# Substitutions in a nanobody against an Acidimicrobiales ATP-binding protein

A leucine projects from a helix of the target, an ATP-binding protein from Acidimicrobiales, and the starting nanobody gathers hydrophobic side chains around it. Nearby lie an exposed phenylalanine and a mixture of acidic and basic residues.

Target sequence: MRLERRAEVGRRARDAVSEHCAGRAADEVIERARFVASELVTNAFEHCTTGIVTMDVSLAGESVVVTVTSPGPNHPRGIPPVNAWRIPPATNPSGRGLGMIRLVADEVIVDAGQSPDGVHRWQAVTVFMSPDHD

Starting nanobody: QVQLVESGGGLVQAGGSLRLSCAASGSTSHIYLMGWYRQAPGKQRDFLAVIHRGGITFYADSVKGRFTISRDNAKNTAYLQMNSLKVEDTAVYYCAAFDLFNGLHEYWGQGTQVTVSS

The two are predicted to dock like this:
Amino acid sequence: MRLERRAEVGRRARDAVSEHCAGRAADEVIERARFVASELVTNAFEHCTTGIVTMDVSLAGESVVVTVTSPGPNHPRGIPPVNAWRIPPATNPSGRGLGMIRLVADEVIVDAGQSPDGVHRWQAVTVFMSPDHD
Amino acid sequence: QVQLVESGGGLVQAGGSLRLSCAASGSTSHIYLMGWYRQAPGKQRDFLAVIHRGGITFYADSVKGRFTISRDNAKNTAYLQMNSLKVEDTAVYYCAAFDLFNGLHEYWGQGTQVTVSS
Repeated sequence: MRLERRAEVGRRARDAVSEHCAGRAADEVIERARFVASELVTNAFEHCTTGIVTMDVSLAGESVVVTVTSPGPNHPRGIPPVNAWRIPPATNPSGRGLGMIRLVADEVIVDAGQSPDGVHRWQAVTVFMSPDHD
Repeated sequence: QVQLVESGGGLVQAGGSLRLSCAASGSTSHIYLMGWYRQAPGKQRDFLAVIHRGGITFYADSVKGRFTISRDNAKNTAYLQMNSLKVEDTAVYYCAAFDLFNGLHEYWGQGTQVTVSS
């Protein structure tokens, strides 16, 4: 879905996840997916001022998959490789939301691309969440 | 509002063990993650471990194999078992709790001192 730059965009992302996944995934997976969607969308709008942000929510068996695509990368403000996402310290580190996503995700993939002429750049973050099996 | 109270800190010899506890009280129904951080003098507060409501755990590389996080959901309490302690583990240890329900809300304890002597 295409998302609009608004103060409530995080809540709208959470609501869209709930609506799509209700009755189709375990409640704890939906809770994680709501958080991931909210953080990814908020991060995307913090790092771009123009262009289109889209979110896709899909179900793969018991798992929920969230993808957020945004204009980018905006150097140095692009999304770093996943292995650089640090679990945040208590003080206000840059990239805090991305680190928290690592704590609730089973897998995270960051992709980037551009049009053939290099004028239009994009990046996408895909997060996979499966039920806890404890 | 969520309040976190750490306990179990103290003085221990290198090679020894301690178990930290963190009791959460208040509006705890939406706490998904509980975890532990530490802060040595002059350094930033560093991540150690976190545990899901469902029991899945993540550890910092520096403590993997020596520290074990566990959780009792009925008591709203998280534990950090610390084995094979080293002098460099000396720090104030902080409990954290994270509510994910309507965005990220985080809560912190006041900290408990752990001192490892050689």

All structures and binding effects here are calculated, and only experiments could confirm them. Residues are numbered sequentially along each chain, with no antibody numbering scheme.

At the start, the binder's Leu33, Val50 and Phe58 surround that leucine, target Leu103. The binder's CDR3 loop covers target Phe35 and Met100, while its framework rests against target Ile87 and Ala90. Each mutant is made from the best design so far and compared with it.

## F101Y

What happens when the binder's Phe101, in CDR3, gains a hydroxyl group?

Prediction: The mutant ranks higher, and Tyr101 is carried forward. Phenylalanine holds target Arg34 through a backbone hydrogen bond. Tyrosine keeps this bond and also lies against the arginine, so a more polar ring may suit this charged surface.

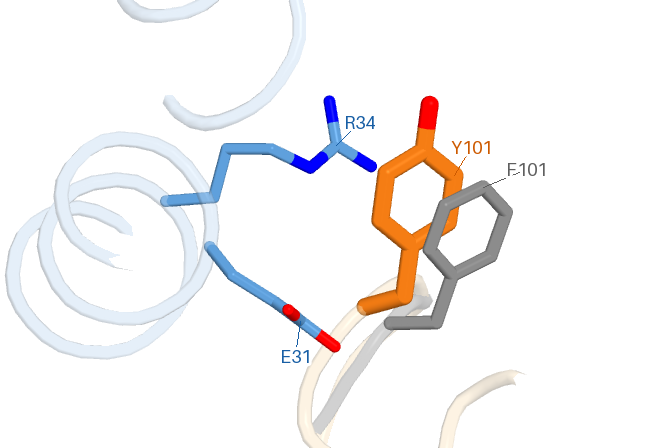
F101Y beside target Glu31 and Arg34, with the old side chain in gray, the new one in orange and target residues in blue. Only one of the repeated predictions is pictured each time, with dashes for its possible hydrogen bonds; only those that persist from model to model count as bonds in the text.

## G54N

How does asparagine compare with the binder's Gly54, in CDR2?

Prediction: It comes out behind, so glycine stays. Glycine only grazes target Asp132, whereas asparagine presses against it and forms a hydrogen bond. Elsewhere, binder Tyr32 gains target Val104 and binder Arg45 loses target Ala90. These contacts do not clearly explain the decline.

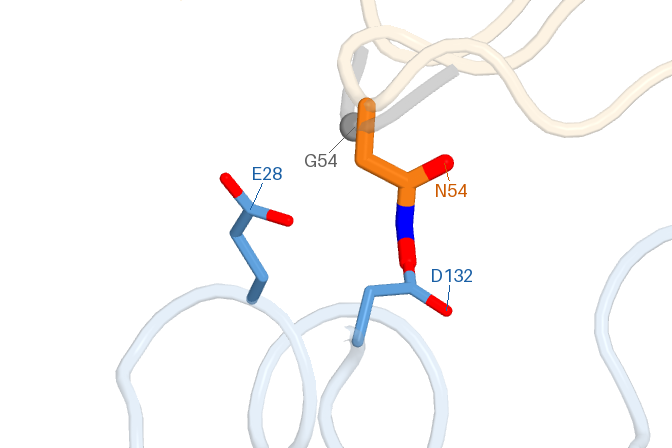
G54N with target Glu28 and Asp132.

## G103E

What is the effect of glutamate in place of the binder's Gly103, in CDR3?

Prediction: The mutant ranks far lower and is set aside. Glycine just brushes target Arg14, which might seem a natural partner for an acid. No reliable binding pose emerges with glutamate, however, so there are no new contacts to interpret.

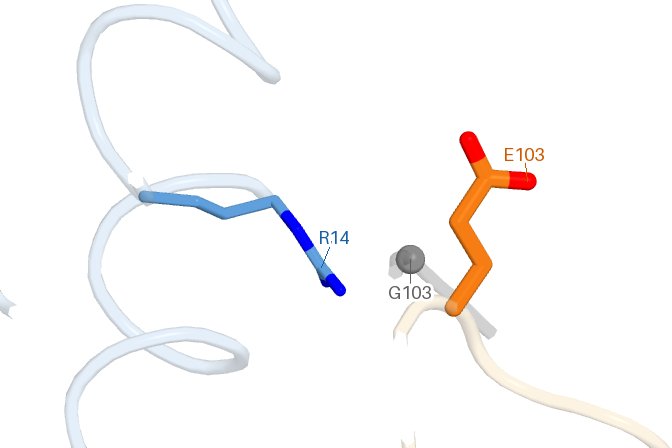
G103E with target Arg14.

## E106D

What follows from shortening the binder's Glu106, in CDR3, to aspartate?

Prediction: The substitution is predicted to be neutral, and glutamate is retained. Glutamate forms a salt bridge with target Arg96, while the shorter aspartate makes no lasting contact with the target. The bridge therefore seems to contribute little, as is common for exposed ion pairs.

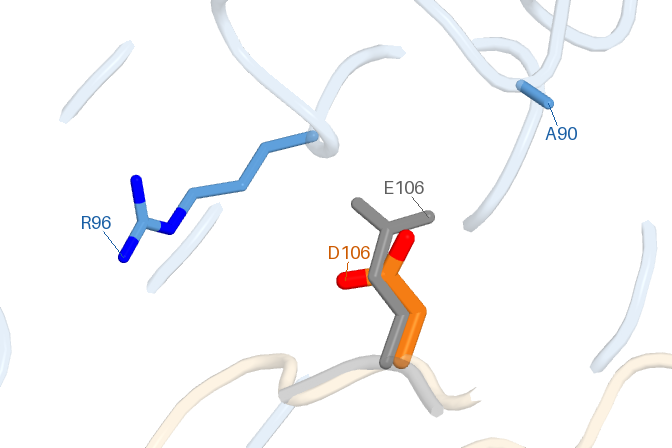
E106D with target Ala90 and Arg96.

## L104Y

How does tyrosine fare at the binder's Leu104, in CDR3?

Prediction: Predicted affinity is lower, and leucine stays. Leucine nestles against target Phe35 and Met100. Tyrosine touches both and reaches target Arg96 too, but binder Tyr32 loses its hydrogen bond to target Arg32. The larger ring may shift how the nanobody sits.

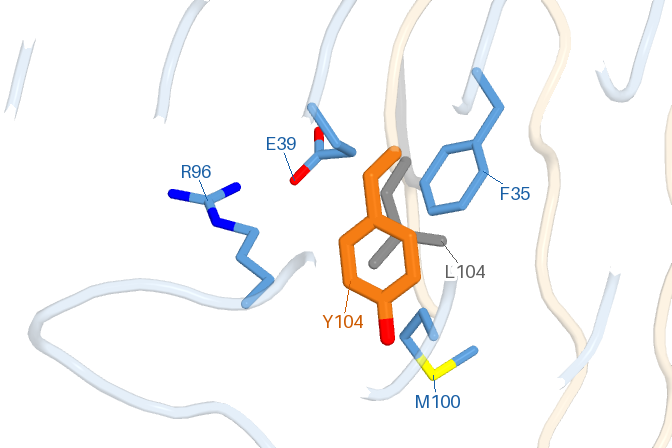
L104Y with target Phe35, Glu39, Arg96 and Met100.

## Y32R

What does arginine do in place of the binder's Tyr32, in CDR1?

Prediction: It is predicted to be strongly deleterious and is dropped. Tyrosine lies along target Glu28, Glu31 and Arg32 and hydrogen-bonds to the last of these. Arginine yields no dependable pose, suggesting that a charge complementary to the glutamates cannot replace tyrosine's fit.

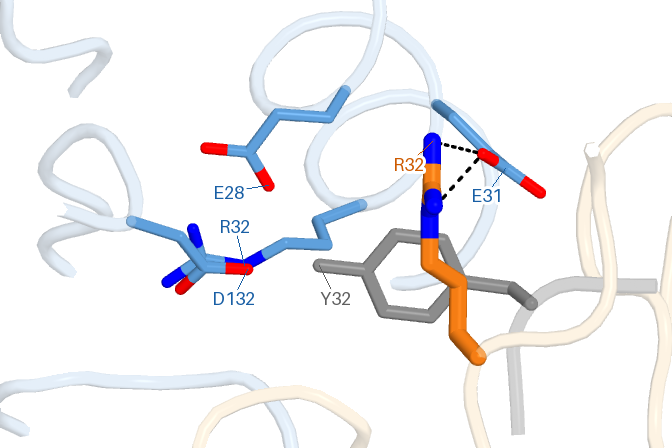
Y32R with target Glu28, Glu31, Arg32 and Asp132.

## F58K

What changes when lysine replaces the binder's Phe58, in CDR2?

Prediction: The mutant ranks lower, so phenylalanine remains. Both side chains touch target Leu103, and lysine adds a hydrogen bond to the backbone of target Ala105. Binder Phe47 also reaches the leucine, but binder Arg45 and Tyr101 lose their packing against target Ala90 and Arg34, respectively. An aromatic face probably covers the leucine better than a flexible, charged chain does.

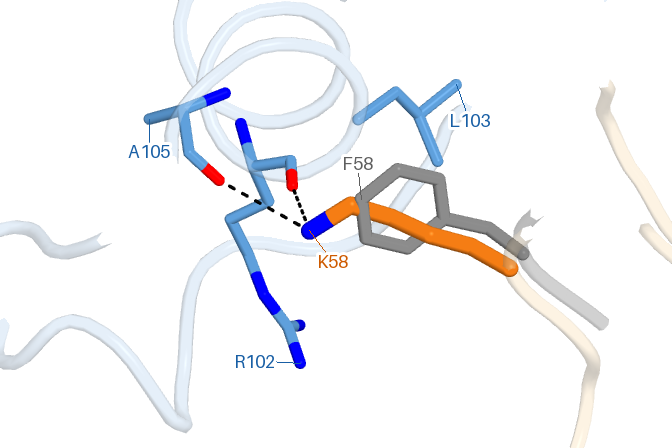
F58K with target Arg102, Leu103 and Ala105.

## L104W

What is the result of tryptophan at the binder's Leu104?

Prediction: It falls far behind in the prediction and is not kept. Leucine's contacts with target Phe35 and Met100 give way to a complex that cannot be placed with confidence. The double ring is plausibly too bulky for this spot.

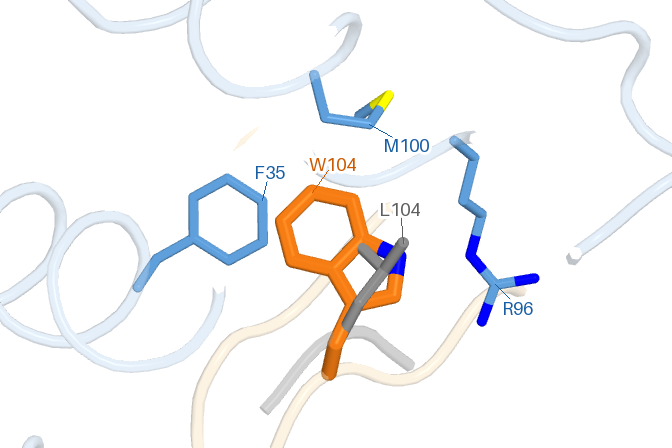
L104W, overlaid on the earlier design's pose, with target Phe35, Arg96 and Met100.

## L100G

What happens when the binder's Leu100, in CDR3, becomes glycine?

Prediction: Predicted affinity is much lower, and leucine stays. Leucine rests against target Phe35, and the glycine mutant has no trustworthy pose. Removing the side chain probably sacrifices packing and may also loosen the loop.

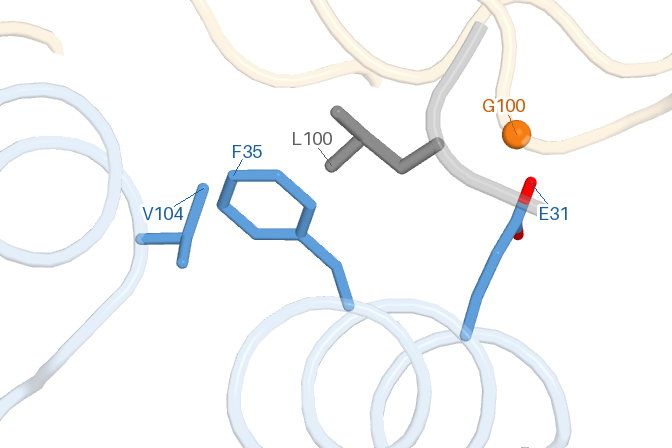
L100G, overlaid on the earlier design's pose, with target Glu31, Phe35 and Val104.

## Y32K

How does lysine compare with the binder's Tyr32?

Prediction: Lysine ranks far lower and is discarded. No reliable arrangement replaces tyrosine's contacts with target Glu28, Glu31 and Arg32. As with arginine, a flexible cation seems a poor stand-in, perhaps partly because the target's own Arg32 is so close.

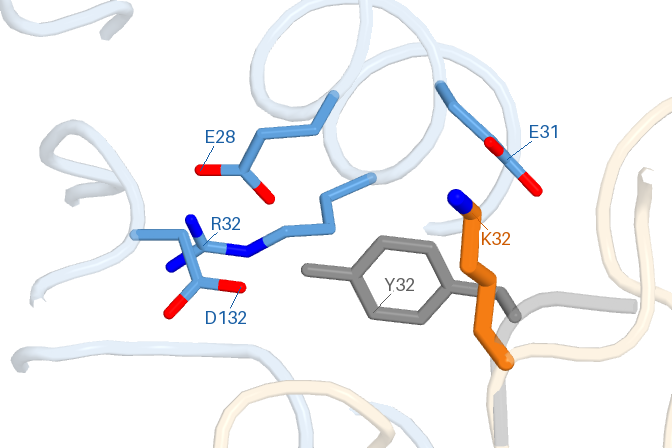
Y32K with target Glu28, Glu31, Arg32 and Asp132.

## R53N

What does asparagine do at the binder's Arg53, in CDR2?

Prediction: The substitution is predicted to be highly deleterious, so arginine is retained. Arginine forms a salt bridge with target Glu31, and with asparagine the pose becomes uncertain. Charge, reach or both probably matter beside this acidic stretch of helix.

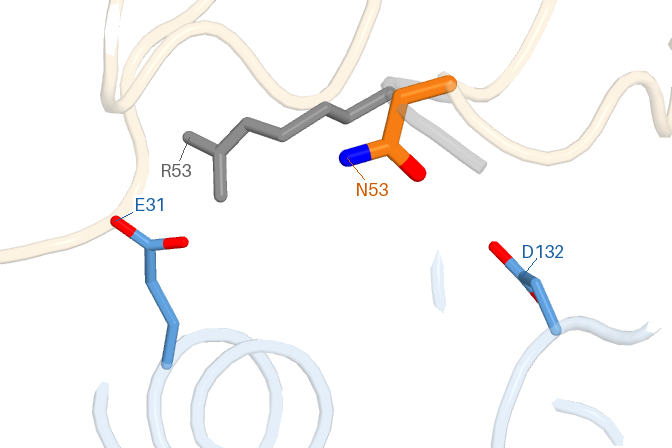
R53N with target Glu31 and Asp132.

## V50I

What is the effect of enlarging the binder's Val50, in CDR2, to isoleucine?

Prediction: The mutant comes out behind, and valine stays. Either residue touches target Leu103, but with isoleucine the hydrogen bond between binder Tyr32 and target Arg32 disappears. The extra carbon may nudge an already snug interface out of alignment.

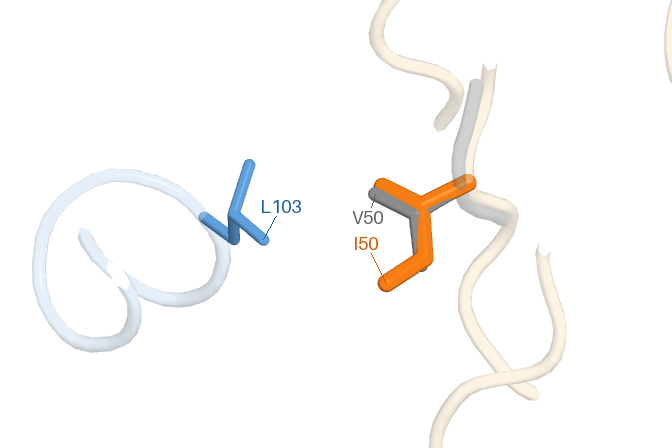
V50I with target Leu103.

## L104F

How does phenylalanine fare at the binder's Leu104?

Prediction: It ranks far lower and is set aside. Leucine fits against target Phe35 and Met100, whereas phenylalanine gives no convincing pose. Every aromatic tried here trails leucine, which suggests a preference for a compact aliphatic shape. Size alone cannot explain why tyrosine suffers less than phenylalanine.

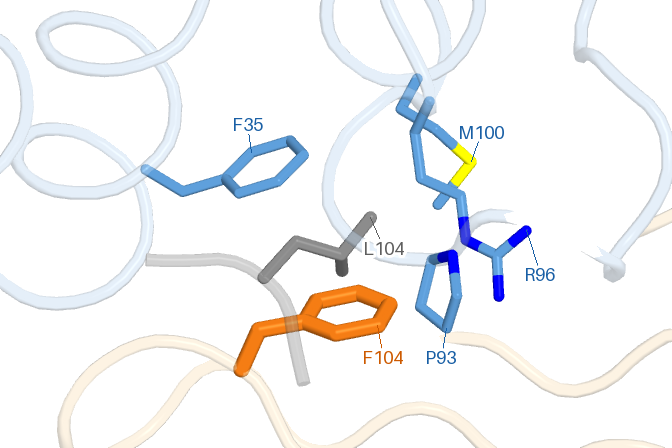
L104F with target Phe35, Pro93, Arg96 and Met100.

## Y32F

What happens when the binder's Tyr32 loses its hydroxyl group?

Prediction: Predicted affinity drops steeply, so tyrosine remains. Phenylalanine retains the ring that lies along target Glu28, Glu31 and Arg32, yet no reliable pose is found. The hydroxyl appears important, probably for hydrogen bonding in these polar surroundings.

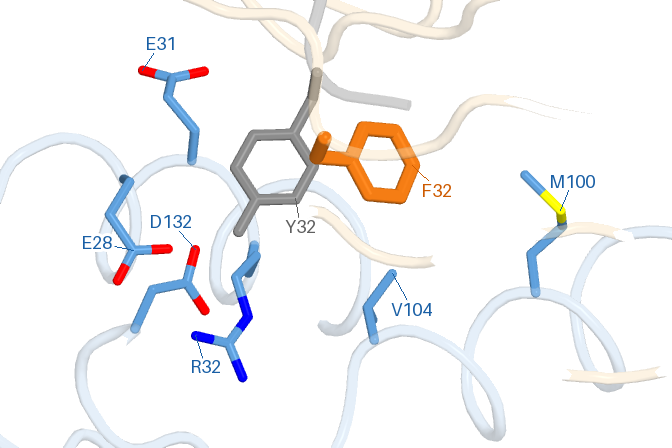
Y32F with target Glu28, Glu31, Arg32, Met100, Val104 and Asp132.

## G103D

What is the effect of aspartate in place of the binder's Gly103?

Prediction: The mutant comes out far behind in the prediction and is dropped. Glycine's faint contact with target Arg14 gives way to an uncertain pose, as it does with glutamate. Acids of either length seem unwelcome, possibly because target Phe35 and Glu39 are also nearby.

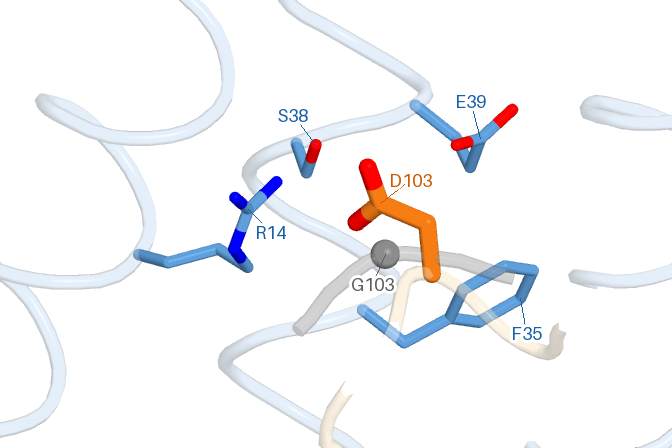
G103D, overlaid on the earlier design's pose, with target Arg14, Phe35, Ser38 and Glu39.

## H52R

What changes when arginine replaces the binder's His52, in CDR2?

Prediction: Predicted affinity is higher, and Arg52 joins Tyr101 in the best design so far. Histidine hydrogen-bonds to the backbone of target Leu103 and touches target Val104. Arginine does the same, adds a hydrogen bond to the backbone of target Ala105, and forms salt bridges with target Asp106 and Asp132. Binder Tyr32 also gains target Val104.

These gains apparently outweigh the like charge of target Arg32 close by, as well as the packing that binder Arg45 and Tyr101 lose against target Ala90 and Arg34.

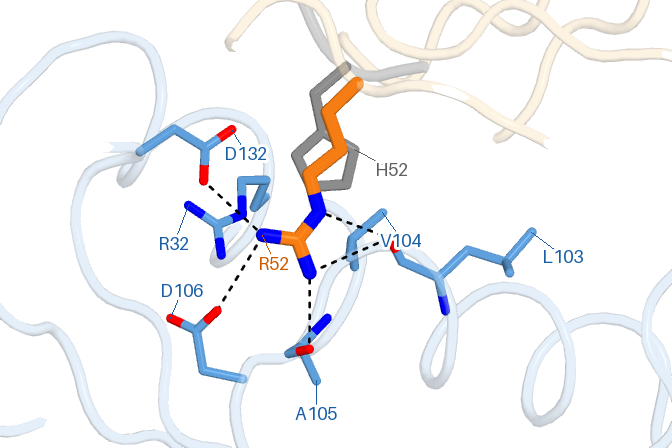
H52R with target Arg32, Leu103, Val104, Ala105, Asp106 and Asp132.

## R52K

How does lysine compare with the binder's new Arg52?

Prediction: It ranks far lower, and arginine stays. Lysine keeps the bond to the target's Leu103 backbone and remains near target Arg32, but loses target Val104, Ala105, Asp106 and Asp132. Binder Tyr101 also gives up its backbone bond to target Arg34, and new packing by binder Tyr32, Leu100 and Tyr101 does not compensate. Positive charge alone seems insufficient: arginine's broad guanidinium group can engage several acceptors at once.

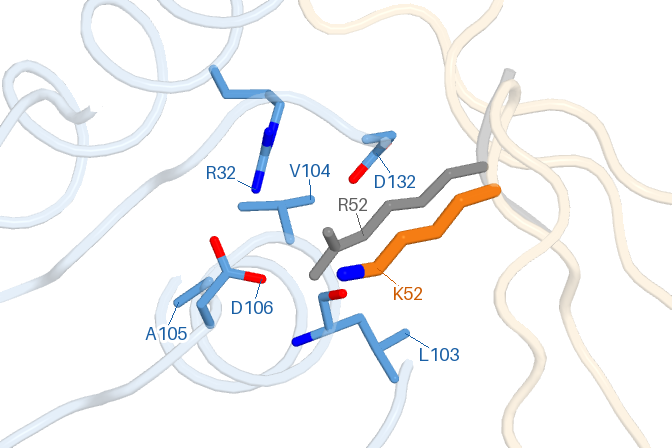
R52K with target Arg32, Leu103, Val104, Ala105, Asp106 and Asp132.

## G103L

What is the effect of leucine in place of the binder's Gly103?

Prediction: The substitution is predicted to be beneficial and is carried forward. Where glycine merely skims target Arg14, leucine settles against both Arg14 and Phe35, and its backbone hydrogen-bonds to target Arg96. This suggests that the position has room for a nonpolar side chain, although the acids were tried before Arg52 was present.

Neighboring contacts rearrange. Binder Leu100 moves from target Phe35 to Glu28 and Glu31, and binder Phe58 gains target Arg102. Binder Arg53 loses its salt bridge to target Glu31, and binder Tyr101 loses its backbone bond to target Arg34.

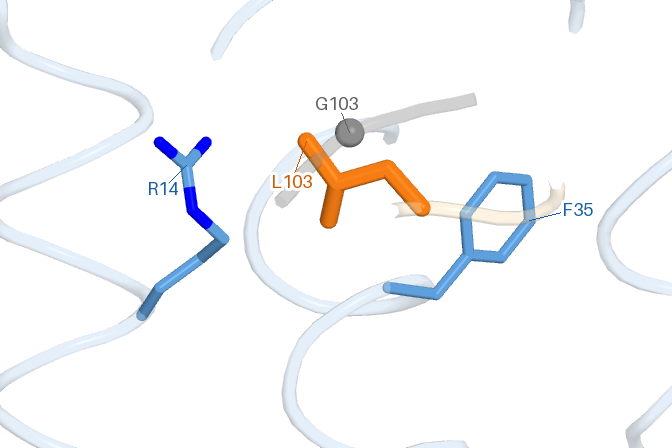
G103L with target Arg14 and Phe35.

## The resulting design

The best design overall carries H52R+F101Y+G103L. It ranks far higher than the starting nanobody, and its interface is predicted with confidence.

Final nanobody: QVQLVESGGGLVQAGGSLRLSCAASGSTSHIYLMGWYRQAPGKQRDFLAVIRRGGITFYADSVKGRFTISRDNAKNTAYLQMNSLKVEDTAVYYCAAFDLYNLLHEYWGQGTQVTVSS

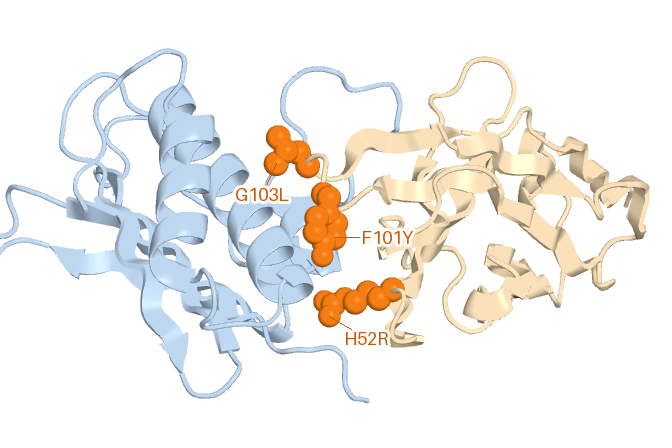
The whole final complex, with the target in pale blue, the binder in pale orange and the side chains that differ from the start as orange spheres.

## What this target wants from a binder

The predictions favor well-fitted nonpolar cover for the target's hydrophobic residues. Binder Leu33, Val50 and Phe58 enclose target Leu103, binder Leu103 and Leu104 cover target Phe35, and binder Phe98 meets target Met100. The framework adds support along target Ile87 to Thr91.

On the polar side, they favor tyrosine at binder position 32, hydrogen-bonded to target Arg32 and Asp132, and arginine at 52, reaching the target backbone, Asp106 and Asp132. Along the target's acidic helix, they favor arginine at binder position 53, now paired with target Glu28, together with leucine at 100 and tyrosine at 101, both now against target Glu31. Binder position 106 accepts either acid.

In the binder, the predictions disfavor aromatics at 104, acids at 103, glycine at 100, extra bulk at 50, asparagine at 53 or 54, lysine at 52 or 58, and every replacement tried for Tyr32. Neither an added hydrogen bond nor an opposite charge nearby guarantees higher predicted affinity, so each side chain is best judged by its fit and by its effect on the rest of the interface.